# Nanobody mutations against a gamma carbonic anhydrase family protein

The nanobody covered a patch of short strands and adjoining loops on its target, a gamma carbonic anhydrase family protein from Pseudomonadota. Every binding outcome below was derived from computed structures, and nothing was measured.

Target: ENAVLHSDAGIEMHIGDYVTIGHQAMLHGCTIGDNSLIGIQAIILNNAVIGKNCIIGANALIPEGKVIPDNSVVMGSPGKVIKTLD

Starting nanobody: EVQLVESGGGLVQPGGSLRLSCAASGSIFNVLLMAWYRQAPGKGRELVAGIASDGSTDYADSVKGRFTISRDNAKNTLYLQMNSLRPEDTAVYYCAFVLRDSSGRGLHEYWGQGTLVTVSS

Computed backbone of the complex, before any changes:
Amino acid sequence: ENAVLHSDAGIEMHIGDYVTIGHQAMLHGCTIGDNSLIGIQAIILNNAVIGKNCIIGANALIPEGKVIPDNSVVMGSPGKVIKTLD
Amino acid sequence: EVQLVESGGGLVQPGGSLRLSCAASGSIFNVLLMAWYRQAPGKGRELVAGIASDGSTDYADSVKGRFTISRDNAKNTLYLQMNSLRPEDTAVYYCAFVLRDSSGRGLHEYWGQGTLVTVSS
Repeated sequence: ENAVLHSDAGIEMHIGDYVTIGHQAMLHGCTIGDNSLIGIQAIILNNAVIGKNCIIGANALIPEGKVIPDNSVVMGSPGKVIKTLD
Repeated sequence: EVQLVESGGGLVQPGGSLRLSCAASGSIFNVLLMAWYRQAPGKGRELVAGIASDGSTDYADSVKGRFTISRDNAKNTLYLQMNSLRPEDTAVYYCAFVLRDSSGRGLHEYWGQGTLVTVSS
């Protein structure tokens, strides 16, 4: 176990296939699409949706309800999409 | 496997400059993201700057205008030019690479061991 997973009552967490979750990442009731990487100590808050093939940089913060499109590279706190992968 | 080695740290006076390097070696297939992070004594690790495979960059607000991230694709080397250094920039600086493995499917995050930068009168 290399991350903190937390879900509030009534909020589901869905993690796709081939997802890499870095050490001490904190995930709250979020959805993470297939083939995405969640960097070390990143924080993903309730109802955030991370698309497929995304890179969430180390220490990034993804606010509640934020939707990150497929194929995105996100960095910073709060997280900002800096590039679309292809 | 992939190894990252940082260099270029040292002691410098406020207002000074340093250039950090991060050399990657090993089975480097497809580098998607490279970044510099730092950790000051007693603090958590924080993003300094990042550069994606297309050259897109992002900087922490605290370093904008003073630090420049760059890469040399032929050498798989990441750089950080640090100008107008301040005491609060004192930290161990780490590089990180995110790359796709040789299977073309998995994503992996690699970190260096860090290089110390001390900014002090």

Numbering runs sequentially along each chain, without an antibody scheme. All mutations were in the binder, and each trial was compared with the template, the best design up to that point.

## Trial 1: L107Y+H108V

With L107Y+H108V in CDR3, the binder was predicted to underperform the template by a wide margin. L107 had packed against target L37 and made a backbone hydrogen bond to target T20, while H108 had only grazed L37. The variant could not be placed reliably on the target, and the effects of the two mutations could not be separated.

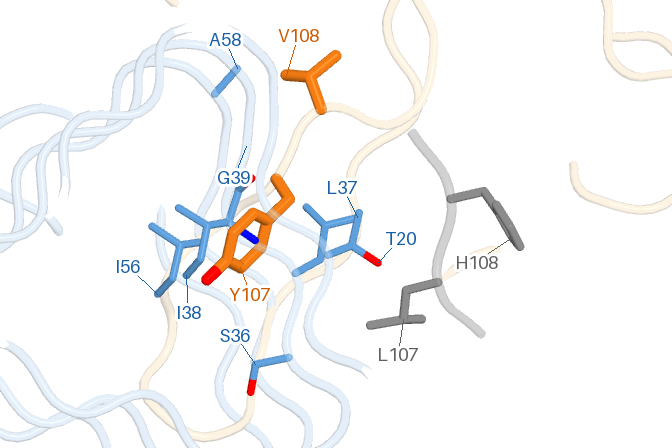
L107Y+H108V laid onto the earlier pose near target T20, L37 and A58, with old side chains gray, new ones orange and target residues blue. These views use one predicted model apiece and draw its polar contacts as dashes; the text follows the consensus of the predictions, so the two can differ.

## Trial 2: S56T

When S56T was made in CDR2, predicted binding stayed about the same. Serine had hydrogen-bonded to the backbone of target I82, whereas threonine only brushed that residue, suggesting that the bond contributed little.

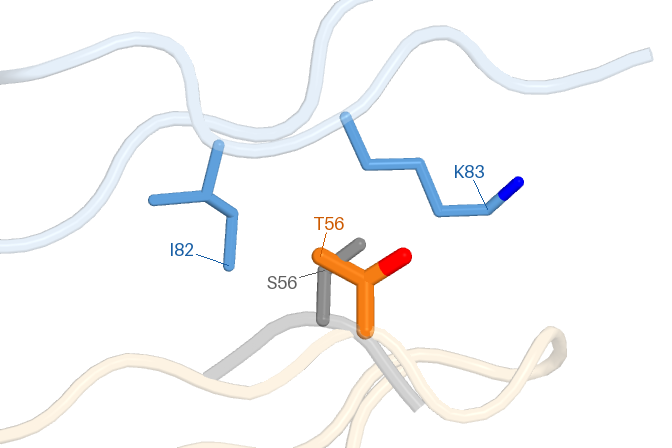
S56T beside target I82 and K83.

## Trial 3: E109W

The E109W variant was expected to bind far less tightly than the template. In CDR3, E109 had rested against target I40 and hydrogen-bonded to its backbone. Tryptophan left the binding mode uncertain, perhaps because its large ring cannot accept a hydrogen bond as a carboxylate does.

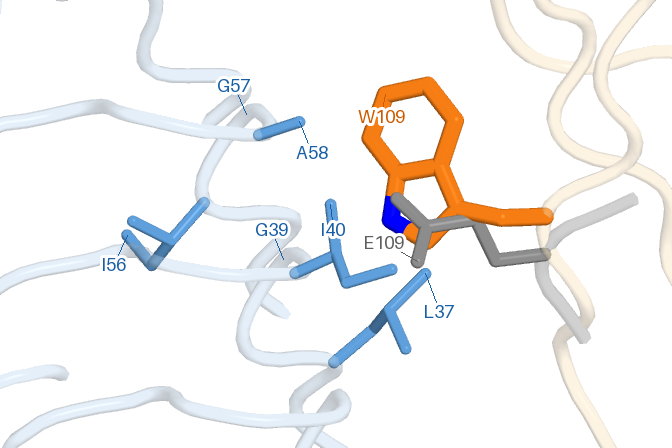
E109W near target L37, G39 and I40.

## Trial 4: L33K

The L33K variant showed much poorer predicted binding. L33, in CDR1, had lain against target V73 and M75, and no dependable complex emerged with lysine. Burying a charge against these nonpolar side chains was probably costly.

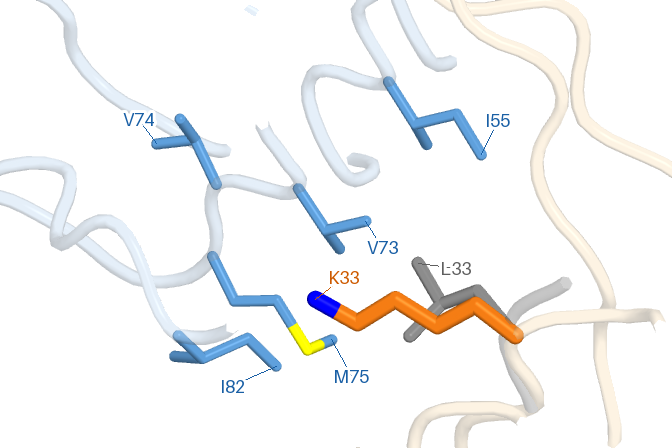
L33K laid onto the earlier pose, with target I55, V73 and M75.

## Trial 5: H108I

One would expect H108I, from its model, to bind more weakly than the template. Histidine had made only marginal contact with target L37, yet the variant had no well-defined placement. That contact did not explain the loss, although beta-branched residues, here and in trial 1, may have disturbed CDR3.

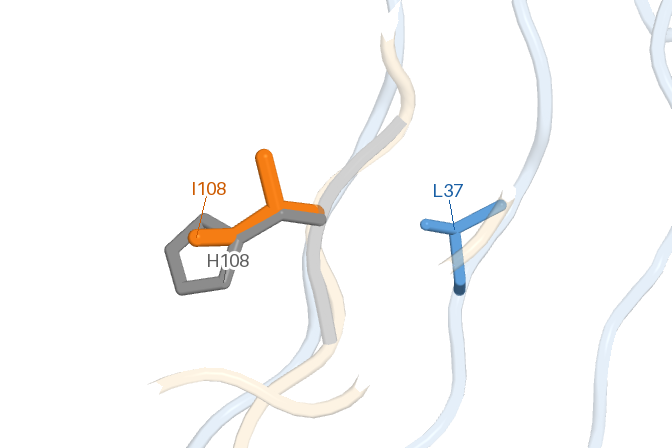
H108I beside target L37.

## Trial 6: S53D+L107P

S53D+L107P gave a predicted affinity gain and became the template. In CDR2, S53 had scarcely reached target K83, whereas D53 packed against it and formed a salt bridge. P107 lost the backbone bond to target T20 and most of the packing on L37. The new charge pair plausibly outweighed those losses, but neither mutation was tested alone.

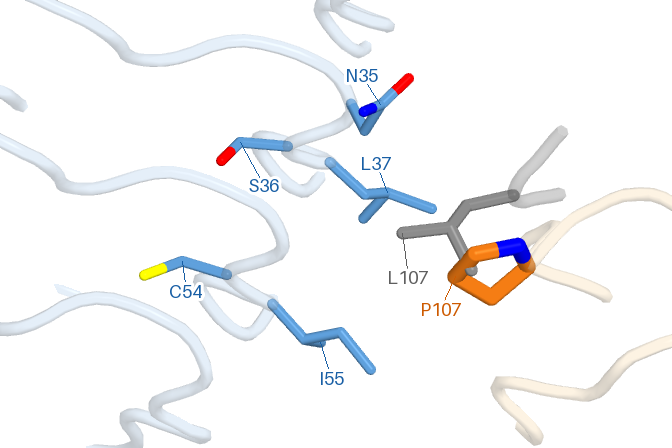
L107P near target N35, L37 and I55.

## Trial 7: S56L

With S56L, the binder was predicted to underperform the template. S56 now only skimmed target I82, and leucine added just a faint contact with target K83, while binder D53 stopped packing on that lysine. Since threonine had been tolerated, the larger side chain may have disturbed its neighbors.

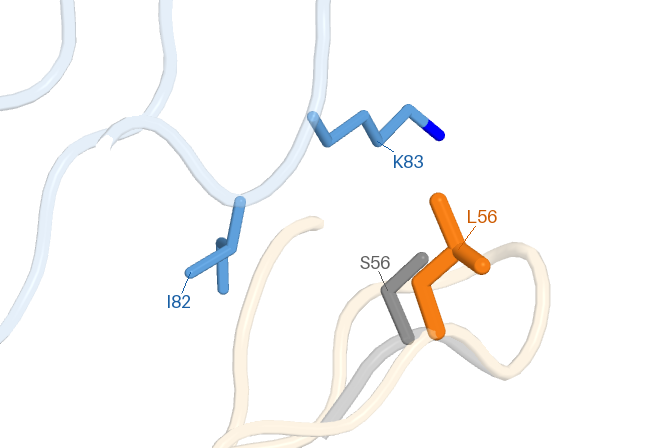
S56L beside target I82 and K83.

## Trial 8: D53L

When D53L was made, predicted binding worsened. Aspartate had packed and formed a salt bridge with target K83, while leucine kept no consistent contact with the target. This supported a role for the negative charge in this template.

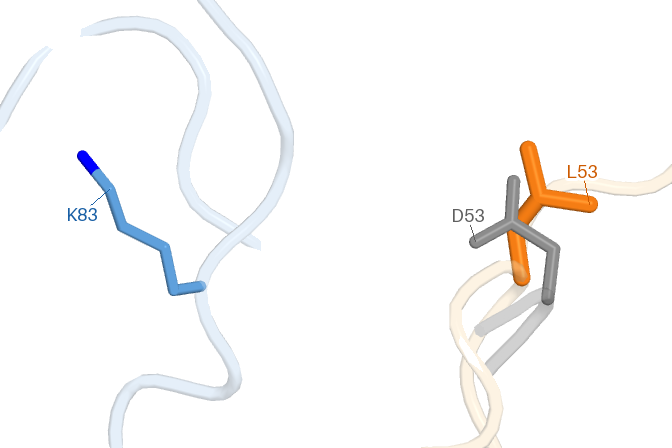
D53L beside target K83.

## Trial 9: E109R

The E109R variant was expected to bind much less tightly than the template. Arginine replaced the glutamate that packed on target I40 and bonded to its backbone, and the complex could not be modelled with confidence. Like tryptophan, it is larger than glutamate and a poor hydrogen-bond acceptor, either of which could explain both results.

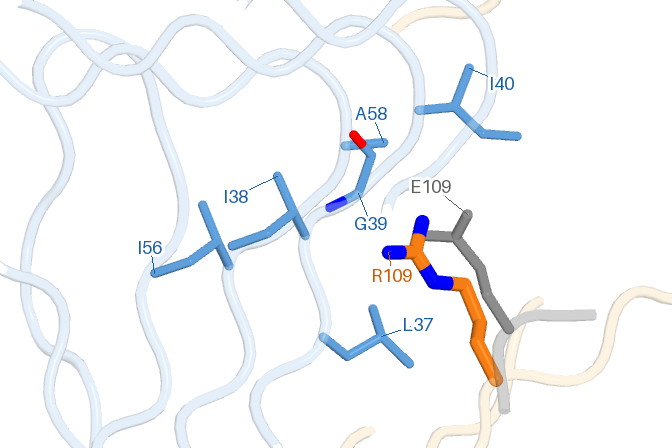
E109R near target L37, I40 and A58.

## Trial 10: L33T+G50V

The L33T+G50V variant showed poorer predicted binding. The shorter T33 kept little of leucine's packing on target V73 and M75. In CDR2, V50 packed on target M75 and I82, where glycine had hardly reached M75. The loss at position 33 may have outweighed this gain, though the mutations were not separated.

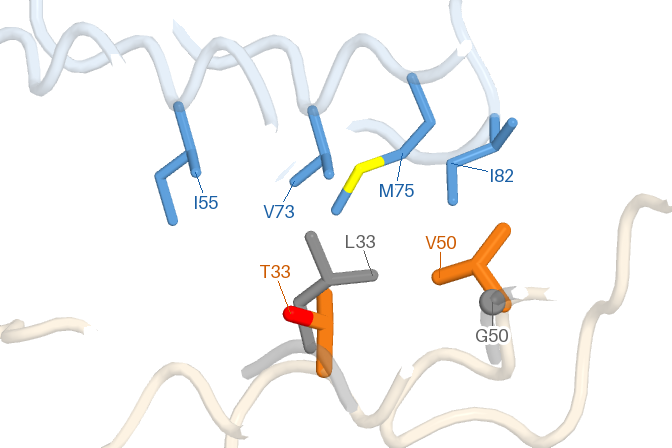
L33T+G50V among target V73, M75 and I82.

## Trial 11: P107M

One would expect P107M, as modelled, to bind more tightly, and it became the template. Proline had only grazed target L37. Methionine restored the backbone hydrogen bond to target T20 and packed on L37, N53, C54 and I55. Its flexible, nonpolar chain appeared to suit this pocket, and unlike proline it has a backbone NH. Elsewhere, binder L33 gained packing on target I55, and R105 packed and hydrogen-bonded with target Y18, while D53 lost its packing on K83.

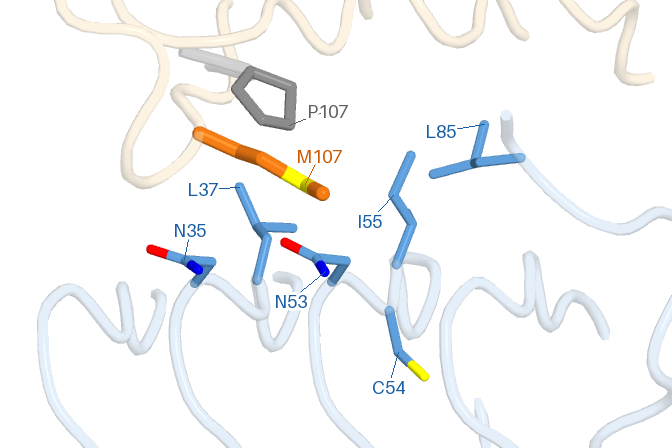
P107M among target L37, N53, C54 and I55.

## Trial 12: G50F+D58E+V98T

G50F+D58E+V98T produced a predicted affinity gain and was carried forward. Where glycine had just brushed target M75, F50 packed on V73, M75, I82 and K83. E58 in CDR2 kept little of aspartate's contact with target I82, and T98 in CDR3 packed on target I55 as valine had. The ring filling a nonpolar gap was a plausible cause, but it was not isolated.

The surrounding contacts also shifted. Binder Y37 gained packing on target M75 as L33 lost it. At target K83, S56 gained a hydrogen bond, while D53 lost its salt bridge and D54 its packing. D54 also came near the like-charged target D86.

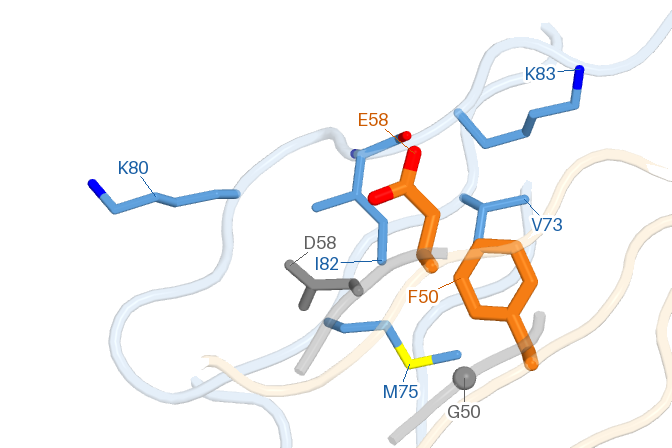
G50F+D58E near target V73, M75, I82 and K83.

## Trial 13: F50M+G106R+M107E

With F50M+G106R+M107E, the binder was predicted to fall far below the template. M50 retained target M75 and I82 but lost V73 and K83. R106 packed on target Y18 but gave up glycine's backbone bond to N35. E107 kept only target L37, losing the T20 bond and the packing on N53 and I55. Binder Y37 and S56 also lost their respective contacts with M75 and K83. A charge in the largely nonpolar pocket at 107 may have hurt, but no single mutation could be blamed.

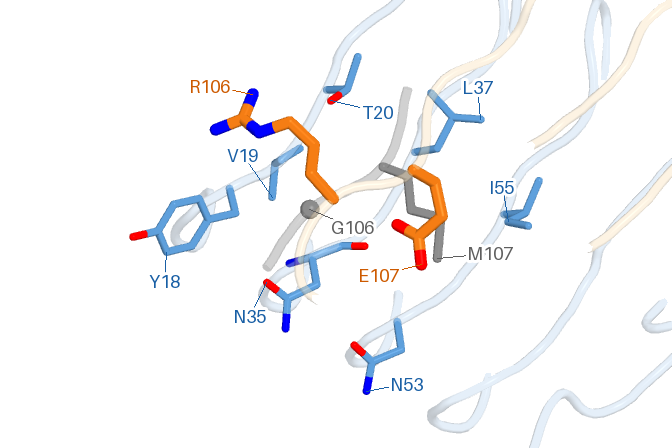
G106R+M107E near target Y18, T20, L37 and I55.

## Trial 14: F50L+R105I

When F50L+R105I was made, predicted binding declined. Like valine and methionine before it, L50 reached only target M75 and I82, missing phenylalanine's contacts with V73 and K83. I105 in CDR3 still packed on target Y18 but could not make arginine's hydrogen bond to it. Binder G106 also lost its bond to target N35, and Y37 its packing on M75. Either mutation could have contributed.

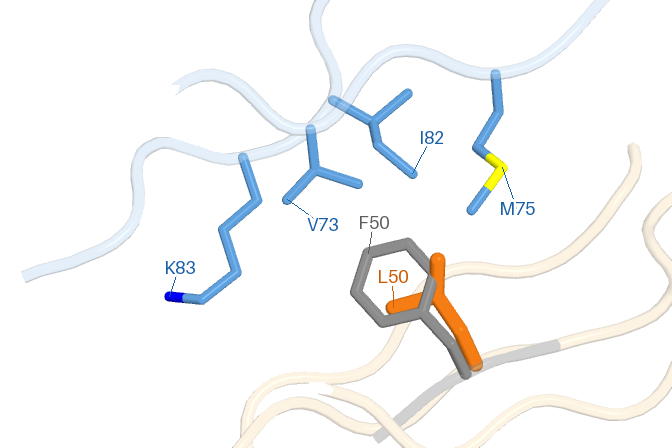
F50L among target V73, M75, I82 and K83.

## Trial 15: S56G

The S56G variant was expected to bind about as well as the template, which was retained. Glycine lost serine's hydrogen bond to target K83 and made no lasting contact, while binder D54 no longer sat close to target D86. The bond may have mattered little, or reduced repulsion may have offset its loss.

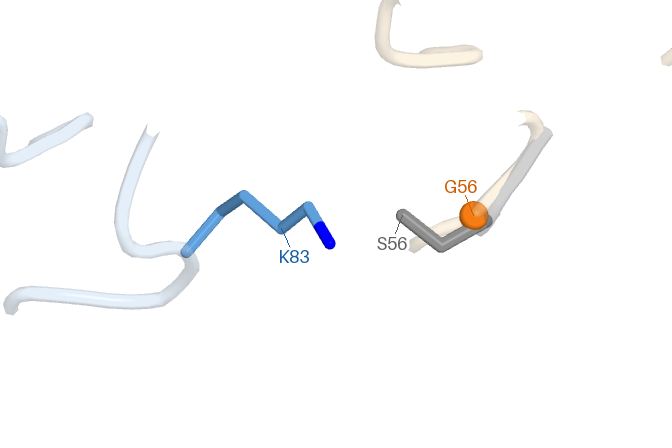
S56G beside target K83.

## Trial 16: L33H

The L33H variant showed far poorer predicted binding. Leucine had packed on target I55 and V73, and histidine gave no trustworthy binding mode. Together with the lysine and threonine variants, this suggested that the site disfavored polar side chains.

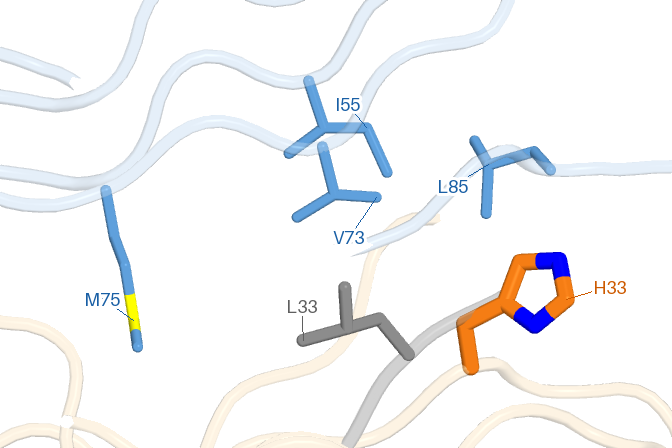
L33H near target I55, V73 and M75.

## Trial 17: G106Q

One would expect G106Q, from the prediction, to bind more tightly, and it became the template. Glycine had offered only a backbone hydrogen bond to target N35. Glutamine packed on target Y18 and hydrogen-bonded to T20, while the backbone of binder R105 took over the N35 bond. M107 regained packing on target C54, and Y37 lost its contact with M75. A long, neutral polar side chain appeared to suit this loop surface.

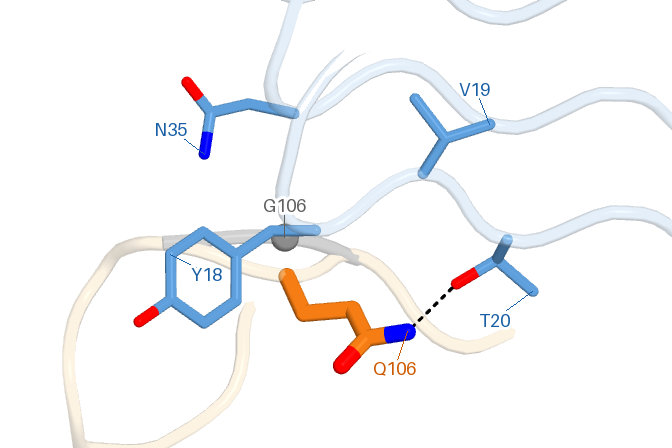
G106Q near target Y18, T20 and N35.

## The best design and what the predictions favored

The best design carried G50F+S53D+D58E+V98T+G106Q+L107M. It had a confidently modelled interface and was predicted to bind far better than the starting nanobody.

Final nanobody: EVQLVESGGGLVQPGGSLRLSCAASGSIFNVLLMAWYRQAPGKGRELVAFIADDGSTEYADSVKGRFTISRDNAKNTLYLQMNSLRPEDTAVYYCAFTLRDSSGRQMHEYWGQGTLVTVSS

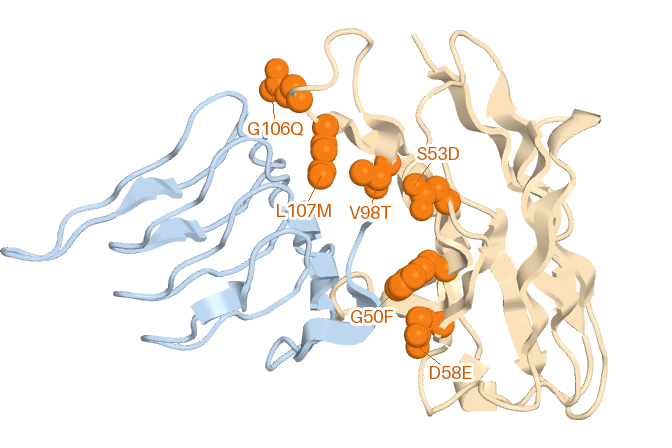
The whole final complex, with the target pale blue, the binder pale orange and side chains that differ from the start as orange spheres.

The predictions favored nonpolar cover for the target's strands: leucine at binder position 33 against I55 and V73, phenylalanine at 50 across V73, M75, I82 and K83, and methionine at 107 between L37 and I55. The evidence for F50 came only from combined mutations. Framework Y37, L47 and W111, never varied, extended the interface over target A58, M75 and I40.

Around this core, the models favored polar partners: glutamine at 106 for target Y18 and T20, probably arginine at 105 for Y18, and an acidic CDR2 residue for K83. D53 supplied such a salt bridge in earlier templates, but only D54 did so in the final design. E109 and H108 were best left in place, although E109 ended up against target L37 without its bond to I40. Position 56 tolerated small residues.

The predictions argued against polar or charged residues at 33, tryptophan or arginine at 109, beta-branched residues at 108, leucine at 53 or 56 and, less certainly, a charge at 107 or a smaller side chain at 50.